The target was a bacterial 8-oxo-dGTP diphosphatase, an enzyme that hydrolyses an oxidised nucleotide before it can enter DNA. Its binding site was formed mainly by loops and strands, and mixed acidic, basic and nonpolar side chains.

Target sequence: MPPLIVTAAIIEEQGRFLVTRRPDDCRHAGLWEFPGGKLEDGEAPEQALIRELREELDLDIEVAGIVDVLHHRYDWGAILLLAYRARILGGRIRHLGVAEHRWVRPDEMLALPFLPADAPLVRKLAGT

The binder was an antibody Fv with this starting sequence: VH: EVQLVQSGAEVKKPGASVKVSCKASGYTFTDHYIHWVRQAPGQGLEWIGGIYAKLGLIKYRQKFQGRVTMTADTSTSTVYMELSSLRSEDTAVYYCARLDVFSPDIDGLASFGVWGQGTLVTVSS VL: DVQVTQSPSSLSASVGDRVTITCRSSQSYKRRNGKDYLSWYLHKPGKAPQLLIYEVSKRLSGVPDRFSGSGSGTDFTLTISSLQPEDFATYYCMQVYVNTRTFGQGTKVEIK

Structure prediction before any mutation:
């Protein structure tokens, strides 16, 4: 089985990164992640990421270059995480598909319980 | 084998409190929410709330806010639901249930997959 | 709170009958991704409830294929294509919205 393709946005403003907490009604409830989501049929990764930020947070974004590509295997399946640098073009954060958001410094990220798949990215951004 | 085993039946007077336990086994206790659902005689199922011990998350249905307290003891893999200021309409069978995700999808919906046997709480004067 | 109404409240049927139970939410709780999160449970006297259908139409492993779920938006349906003796029970739908879970009032399926 090929892994699920999952996109993530690395959005930095004034030394802080946008992170979100998963809702309590889905898999990995309550864990932190970089905002994004799974590709749907016919989508390029950048299109999926733009759609997901709109759906989850009501944000319009510009997608820039790739930051990392990470493979992770969970007991329920595997994912290939495509992490893109992005910036906000407009909108105000609303919690439409997430339980919570925070703007966190890299050292603060290390203290949050992140999804296992996102953890290597947290370490990279924190310089560890 | 995954199991939820609840404490025994209780008889209480109006105004008292009751504390029902739900002991989990066969899985990593802190990896799943435990919720509580009740059924009063002749009535349907009613969701009360839930607790996720790993992250200390607790949610109560608004109707029960102020009367219900849920706690977890990770050393014994046990969840407790305490309901105070009991009234006759609180007479019900109380179930604990574990949330599970069955689809192979990162966004799969959690559903009540494993249930305790139920605890009858009777409130009578 | 979310209002969820099942129809009918009860029905009588014979073994082999096709049974249809509906579940209606007071408003649509479809997520922005276009998905509805509705599940169906079976409850027999003296036993704990059992999950049958999750995510509107997906059968839990071990649930017979005579059970099927469908619907979208505010209207959802559980169908039992050919009723069997073990299927006489009360059926509940449950709607999930943000921080709330609401069961329908139940549909009792009785032998005719």
């Amino acid at each position: 089985m090929p892994p699920l393709i999952v996109t993530a946005a690395i959005i930095e403003e004034q030394g802080r990164f946008l992170v979100t907490r998963r809702p309590d009604d889905c898999r990995h409830a309550g864990l932190w992640e970089f905002p994004g989501g799974k590709l749907e049929d016919g989508e390029a990764p950048e299109q999926a990421l733009i759609r997901e930020l709109r759906e989850e947070l009501d944000l319009d974004i510009e997608v820039a270059g790739i930051v990392d590509v990470l493979h992770h295997r969970y007991d329920w399946g595997a994912i290939l995480l495509l992490a893109y640098r992005a910036r906000i073009l407009g909108g105000r954060i609303r919690h439409l598909g997430v339980a919570e958001h925070r703007w966190v410094r890299p050292d603060e990220m290390l203290a949050l319980p992140f999804l296992p798949a996102d953890a290597p990215l947290v370490r990279k951004l924190a310089g560890t | 084998e995954v199991q939820l085993v609840q404490s025994g039946a209780e008889v209480k007077k109006p105004g008292a409190s009751v504390k029902v336990s739900c002991k989990a086994s066969g899985y990593t206790f802190t990896d799943h929410y435990i919720h509580w659902v009740r059924q009063a005689p002749g009535q349907g199922l009613e969701w009360i709330g839930g607790i996720y011990a790993k992250l200390g998350l607790i949610k109560y249905r608004q109707k029960f806010q102020g009367r219900v307290t849920m706690t977890a003891d990770t050393s014994t893999s046990t969840v407790y639901m305490e309901l105070s200021s009991l009234r006759s309409e609180d007479t019900a069978v109380y179930y604990c249930a574990r949330l599970d995700v069955f689809s192979p999808d990162i966004d799969g919906l959690a559903s009540f997959g494993v249930w305790g046997q139920g605890t009858l709480v009777t409130v009578s004067s | 709170d979310v209002q969820v109404t099942q129809s009918p409240s009860s029905l009588s049927a014979s073994v082999g009958d096709r049974v249809t139970i509906t579940c209606r939410s007071s408003q649509s709780y479809k997520r922005r991704n276009g998905k509805d999160y509705l599940s169906w449970y079976l409850h027999k006297p003296g036993k704990a409830p059992q999950l049958l259908i999750y995510e509107v139409s997906k059968r839990l492993s071990g649930v017979p294929d005579r059970f099927s779920g469908s619907g979208s938006g505010t209207d959802f349906t559980l169908t039992i294509s050919s009723l069997q003796p073990e299927d006489f029970a009360t059926y509940y739908c449950m709607q999930v919205y943000v921080n709330t879970r609401t069961f329908g009032q139940g549909t009792k399926v009785e032998i005719k």

Numbering is sequential along each chain and follows no antibody convention. All structures and binding effects described here were computed, not measured.

At the start, the binder's CDR-H3 loop lay against target R22, D25, R27, K38 and W76. Other heavy-chain loops met target D24, G30 and P113, and the light chain also reached target D25. Each mutant was made from, and compared with, the best design so far, called the template.

## Heavy Y33L, S103I and G108R

Together, heavy Y33L, S103I and G108R reduced predicted binding. Heavy Y33 in CDR-H1 had hydrogen-bonded to target D24, while heavy S103 and G108 in CDR-H3 had made backbone hydrogen bonds with target R27. The mutant could not be placed reliably. Leucine lacks tyrosine's hydroxyl, and larger residues may have crowded CDR-H3, but no single swap could be blamed.

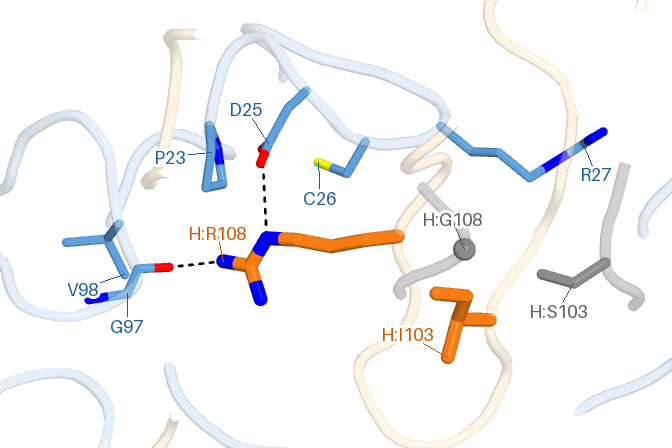
Heavy G108R and S103I are shown near target D25, C26 and R27, with old side chains gray, new ones orange and target residues blue. These views use one predicted model apiece and draw its polar contacts as dashes; the text goes by what most predictions agree on, which may be fewer bonds.

## Heavy D107L

Predicted affinity fell with heavy D107L. This CDR-H3 aspartate had formed a salt bridge with target R22. The mutant's pose was uncertain, but leucine cannot pair with arginine's charge, which probably explained the loss.

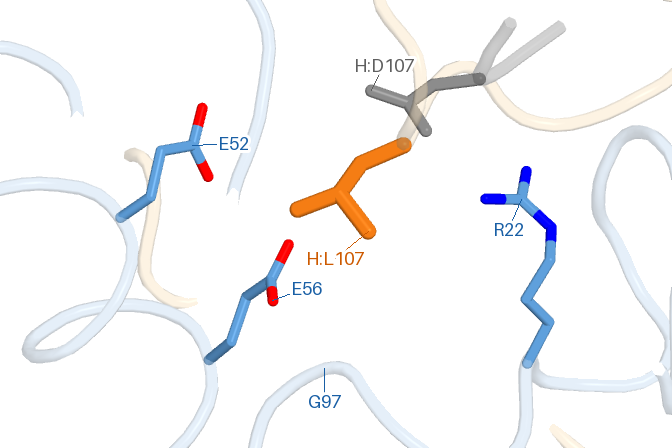
Heavy D107L is shown with target R22, E52, E56 and G97.

## Heavy I106W

Heavy I106W, also in CDR-H3, was predicted to weaken binding. The isoleucine had rested against target W76 and made a backbone hydrogen bond with target R22. No dependable model emerged, although tryptophan may simply have been too bulky.

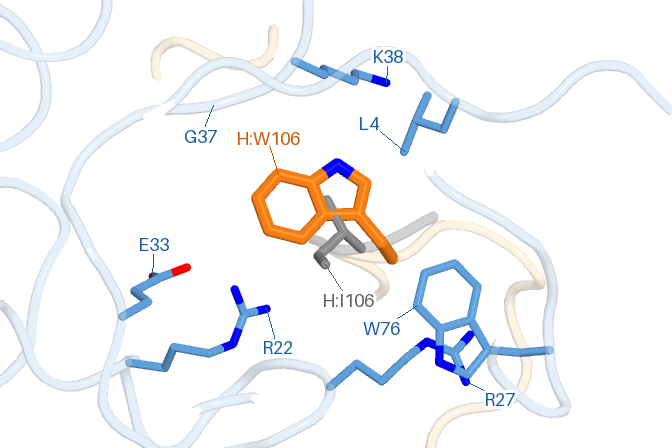
Heavy I106W is shown among target residues including R22, K38 and W76.

## Heavy L109N

The heavy L109N mutant was inferior by the score. This CDR-H3 leucine had only grazed target D25, and the mutant's placement was unresolved, so contacts did not explain the result.

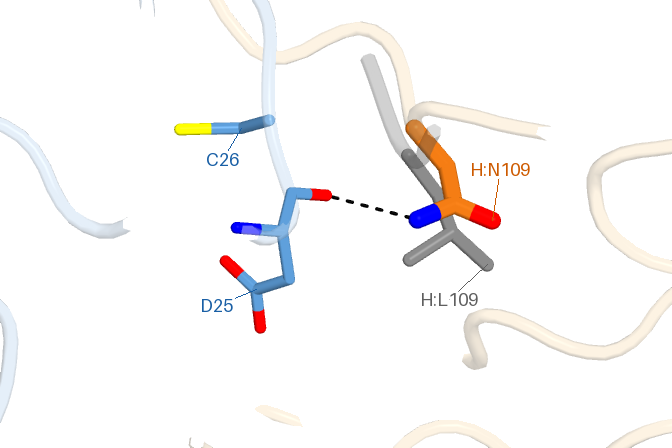
Heavy L109N appears beside target D25 and C26.

## Heavy L99V

Heavy L99V, at the base of CDR-H3, reduced predicted binding, and the starting design remained the template. Leucine had made marginal contact with target D24, and the valine mutant gave no trustworthy pose. A shorter, beta-branched residue may have supported the loop differently.

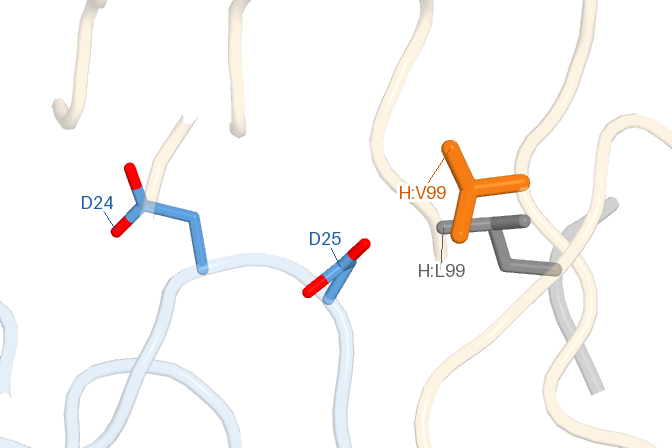
Heavy L99V appears beside target D24 and D25.

## Light R101Q

With light R101Q in CDR-L3, predicted affinity rose sharply, and this mutant became the template. Arginine had only brushed target D24 and D25, and glutamine made no persistent target contact. The gains appeared in CDR-L1, where light R32 formed a salt bridge with target E33 and light Y37 settled against target D25. Removing a long, charged side chain may have let the neighbouring loop seat better.

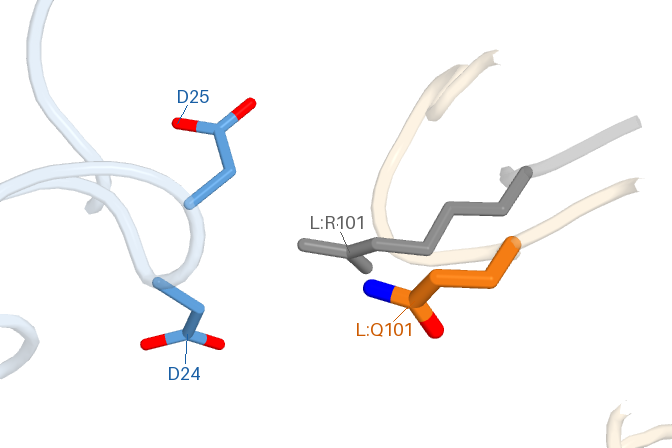
Light R101Q is shown with target D24 and D25.

## Heavy V101T

Heavy V101T in CDR-H3 greatly reduced predicted binding. Valine had packed against target R27, and threonine kept that contact while adding hydrogen bonds to it. The contacts alone therefore did not explain the loss. Possibly the new bonds failed to repay the cost of stripping water from a hydroxyl.

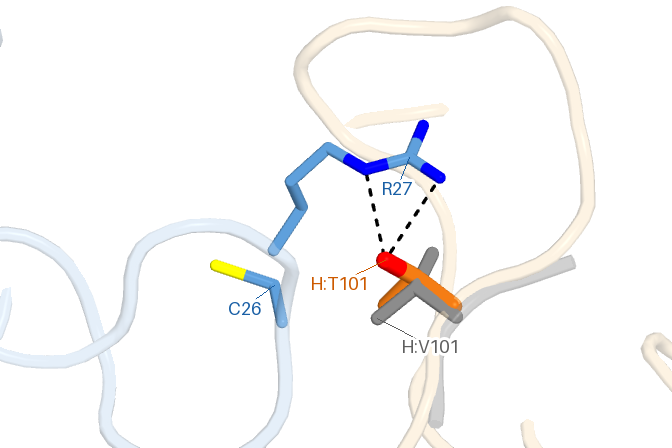
Heavy V101T is shown with target C26 and R27.

## Heavy S103Q, I106W and G108Q

Predicted affinity fell steeply when heavy S103Q, I106W and G108Q were combined. The original residues had tied CDR-H3 to target R22 and R27 through backbone hydrogen bonds, and the mutant could not be positioned with confidence. Every swap added bulk, which may have distorted the loop. Heavy I106W had been unfavourable alone, but its share here was unknown.

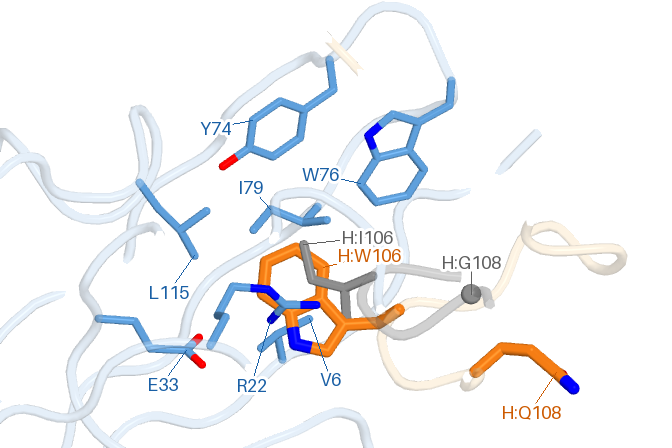
Heavy I106W and G108Q are shown among target residues including R22, Y74 and W76.

## Heavy K59H and I106F, light N99K

The mutant carrying heavy K59H, heavy I106F and light N99K was inferior by the score. In CDR-H2, heavy H59 packed against target D24, which lysine had scarcely reached. Heavy F106 kept the backbone bond to target R22 and extended its packing beyond target W76 to V6, R22, I79 and L115. In CDR-L3, light K99 gained a salt bridge with target D24 but approached the like charge of target R21.

Elsewhere, light R32 met target G97, and light Y37 lost its contact with target D25. The added contacts brought no net benefit, and the swaps' separate effects were unresolved.

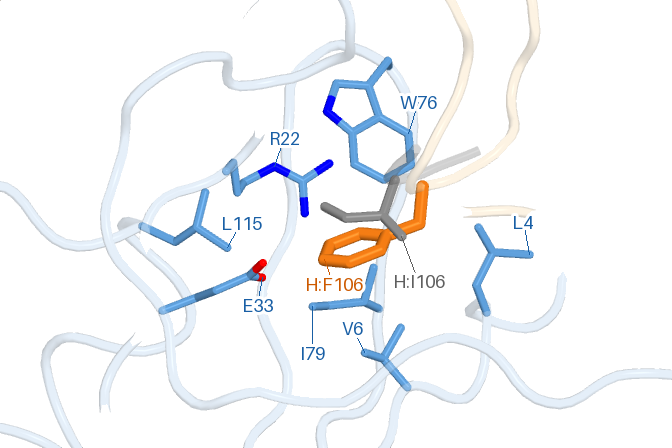
Heavy I106F is shown among target residues including V6, R22, W76, I79 and L115.

## Heavy L99H, light N33G and N99E

Heavy L99H with light N33G and N99E improved predicted binding, and all three entered the template. Heavy H99 lightly touched target D24 and D25, whereas the template's leucine had lacked a stable contact. Light position 33, in CDR-L1, had no lasting target contact before or after. Light E99 sat near target D24, a nominally repulsive pairing in place of asparagine's faint contact. These contacts did not account for the gain, which may have come from altered loop shape.

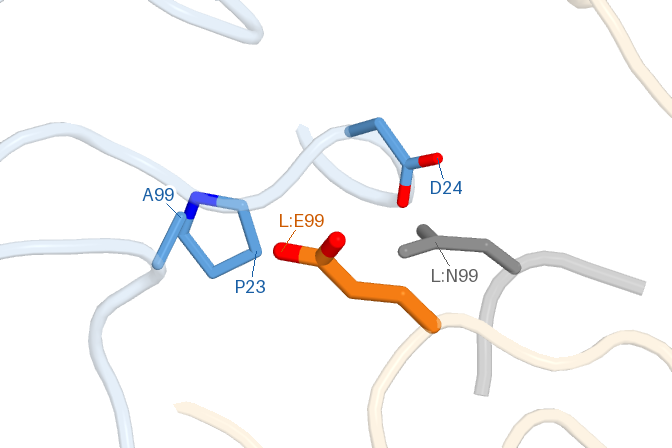
Light N99E appears with target P23, D24 and A99.

## Heavy Y52L and V101I, light R31Q

Predicted binding was essentially unchanged by heavy Y52L, heavy V101I and light R31Q, so the template was kept. Heavy position 52, in CDR-H2, grazed target A29 with either residue. Heavy I101 packed against target C26 as well as R27. In CDR-L1, light Q31 gave up arginine's salt bridge with target D25 and its packing against target P23, leaving only glancing contacts. A gain and a loss may have cancelled, or each swap may have mattered little.

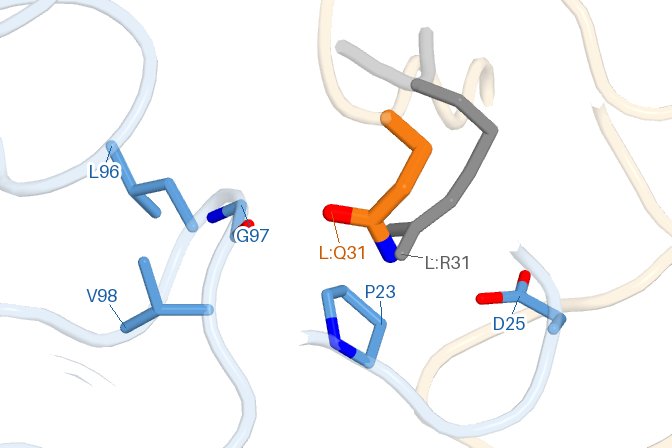
Light R31Q is shown with target P23, D25, L96, G97 and V98.

## Heavy I106F

On its own, heavy I106F was predicted to weaken binding severely. Phenylalanine retained the backbone bond to target R22 and the contact with target W76, lost isoleucine's packing against target K38, and reached target V6, I79 and L115. The broader contact did not explain the outcome. Taken with the tryptophan result, it suggested that an aromatic ring fitted here only with strain.

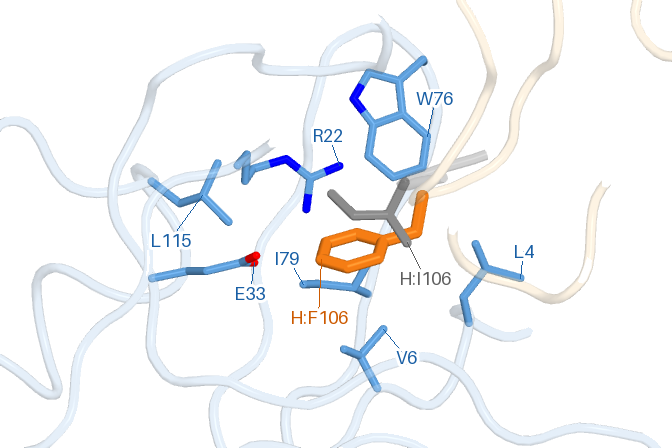
Heavy I106F appears with target residues including V6, W76, I79 and L115.

## Light Y37H

Predicted affinity rose with light Y37H in CDR-L1, and the swap was carried forward. Tyrosine had lain against target D25, and histidine kept that packing while adding a hydrogen bond. The smaller ring probably placed a donor where the aspartate could use it.

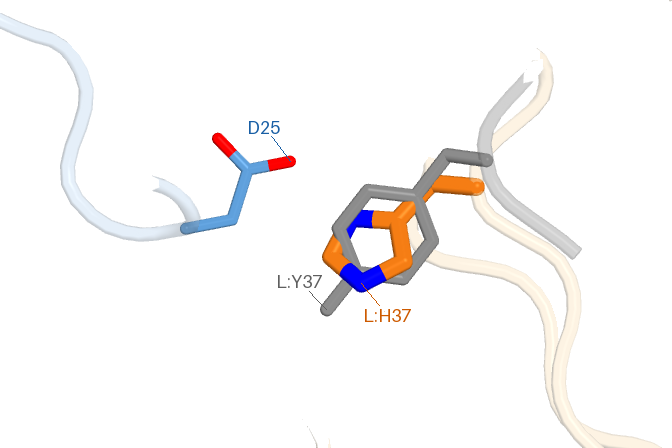
Light Y37H is shown beside target D25.

## Heavy V101W

Heavy V101W reduced predicted binding. Tryptophan covered target C26 in addition to target R27, valine's partner. Isoleucine had reached the same residues in a mutant with no net change, so the ring's size or shape was the likelier problem.

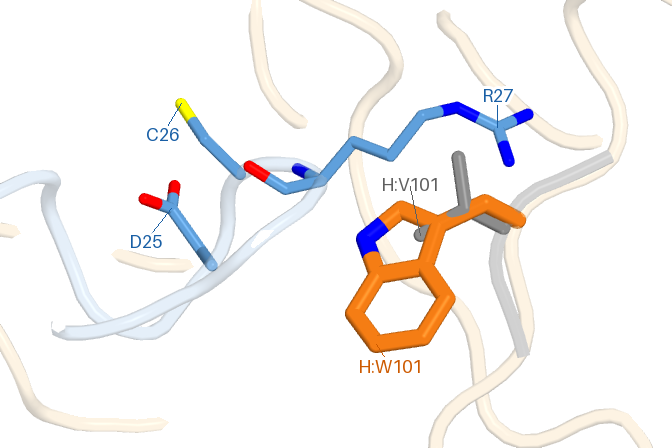
Heavy V101W is shown with target D25, C26 and R27.

## The final design and what the target favoured

The best design was the template obtained with light Y37H, which also carried heavy L99H and light N33G, N99E and R101Q. Its predicted binding was greatly improved over the start.

Final sequence: VH: EVQLVQSGAEVKKPGASVKVSCKASGYTFTDHYIHWVRQAPGQGLEWIGGIYAKLGLIKYRQKFQGRVTMTADTSTSTVYMELSSLRSEDTAVYYCARHDVFSPDIDGLASFGVWGQGTLVTVSS VL: DVQVTQSPSSLSASVGDRVTITCRSSQSYKRRGGKDHLSWYLHKPGKAPQLLIYEVSKRLSGVPDRFSGSGSGTDFTLTISSLQPEDFATYYCMQVYVETQTFGQGTKVEIK

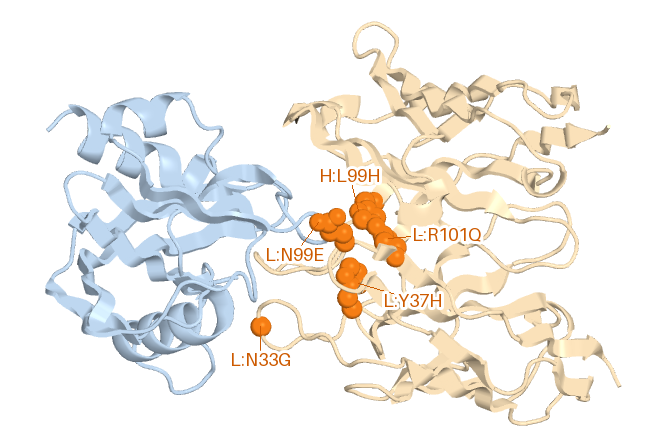
The whole final complex is shown with the target pale blue, the binder pale orange and side chains that differ from the start as orange spheres.

The predictions favoured a CDR-H3 held by backbone hydrogen bonds to target R22, D25 and R27, with acidic heavy D105 and D107 pairing with target K38 and R22, respectively. They preferred modest aliphatic side chains at heavy 101 and 106, against target R27 and W76. Small residues at heavy 103 and 108, and heavy Y33 bonding to target D24, also seemed worth keeping, although these were changed only in combinations. Heavy L55 supplied nonpolar packing, and heavy K59 formed a salt bridge with target D24.

In the light chain, the favoured arrangement had R31, H37 and V96 offering charge, a hydrogen bond and packing to target D25, while light R32 paired with target E33 and E56. Glutamine was strongly preferred to arginine at light 101, despite the nearby target aspartates.

The predictions disfavoured aromatic rings at heavy 106, threonine or tryptophan at heavy 101, leucine at heavy 107, asparagine at heavy 109 and valine at heavy 99. Extra contacts alone were a poor guide to predicted affinity.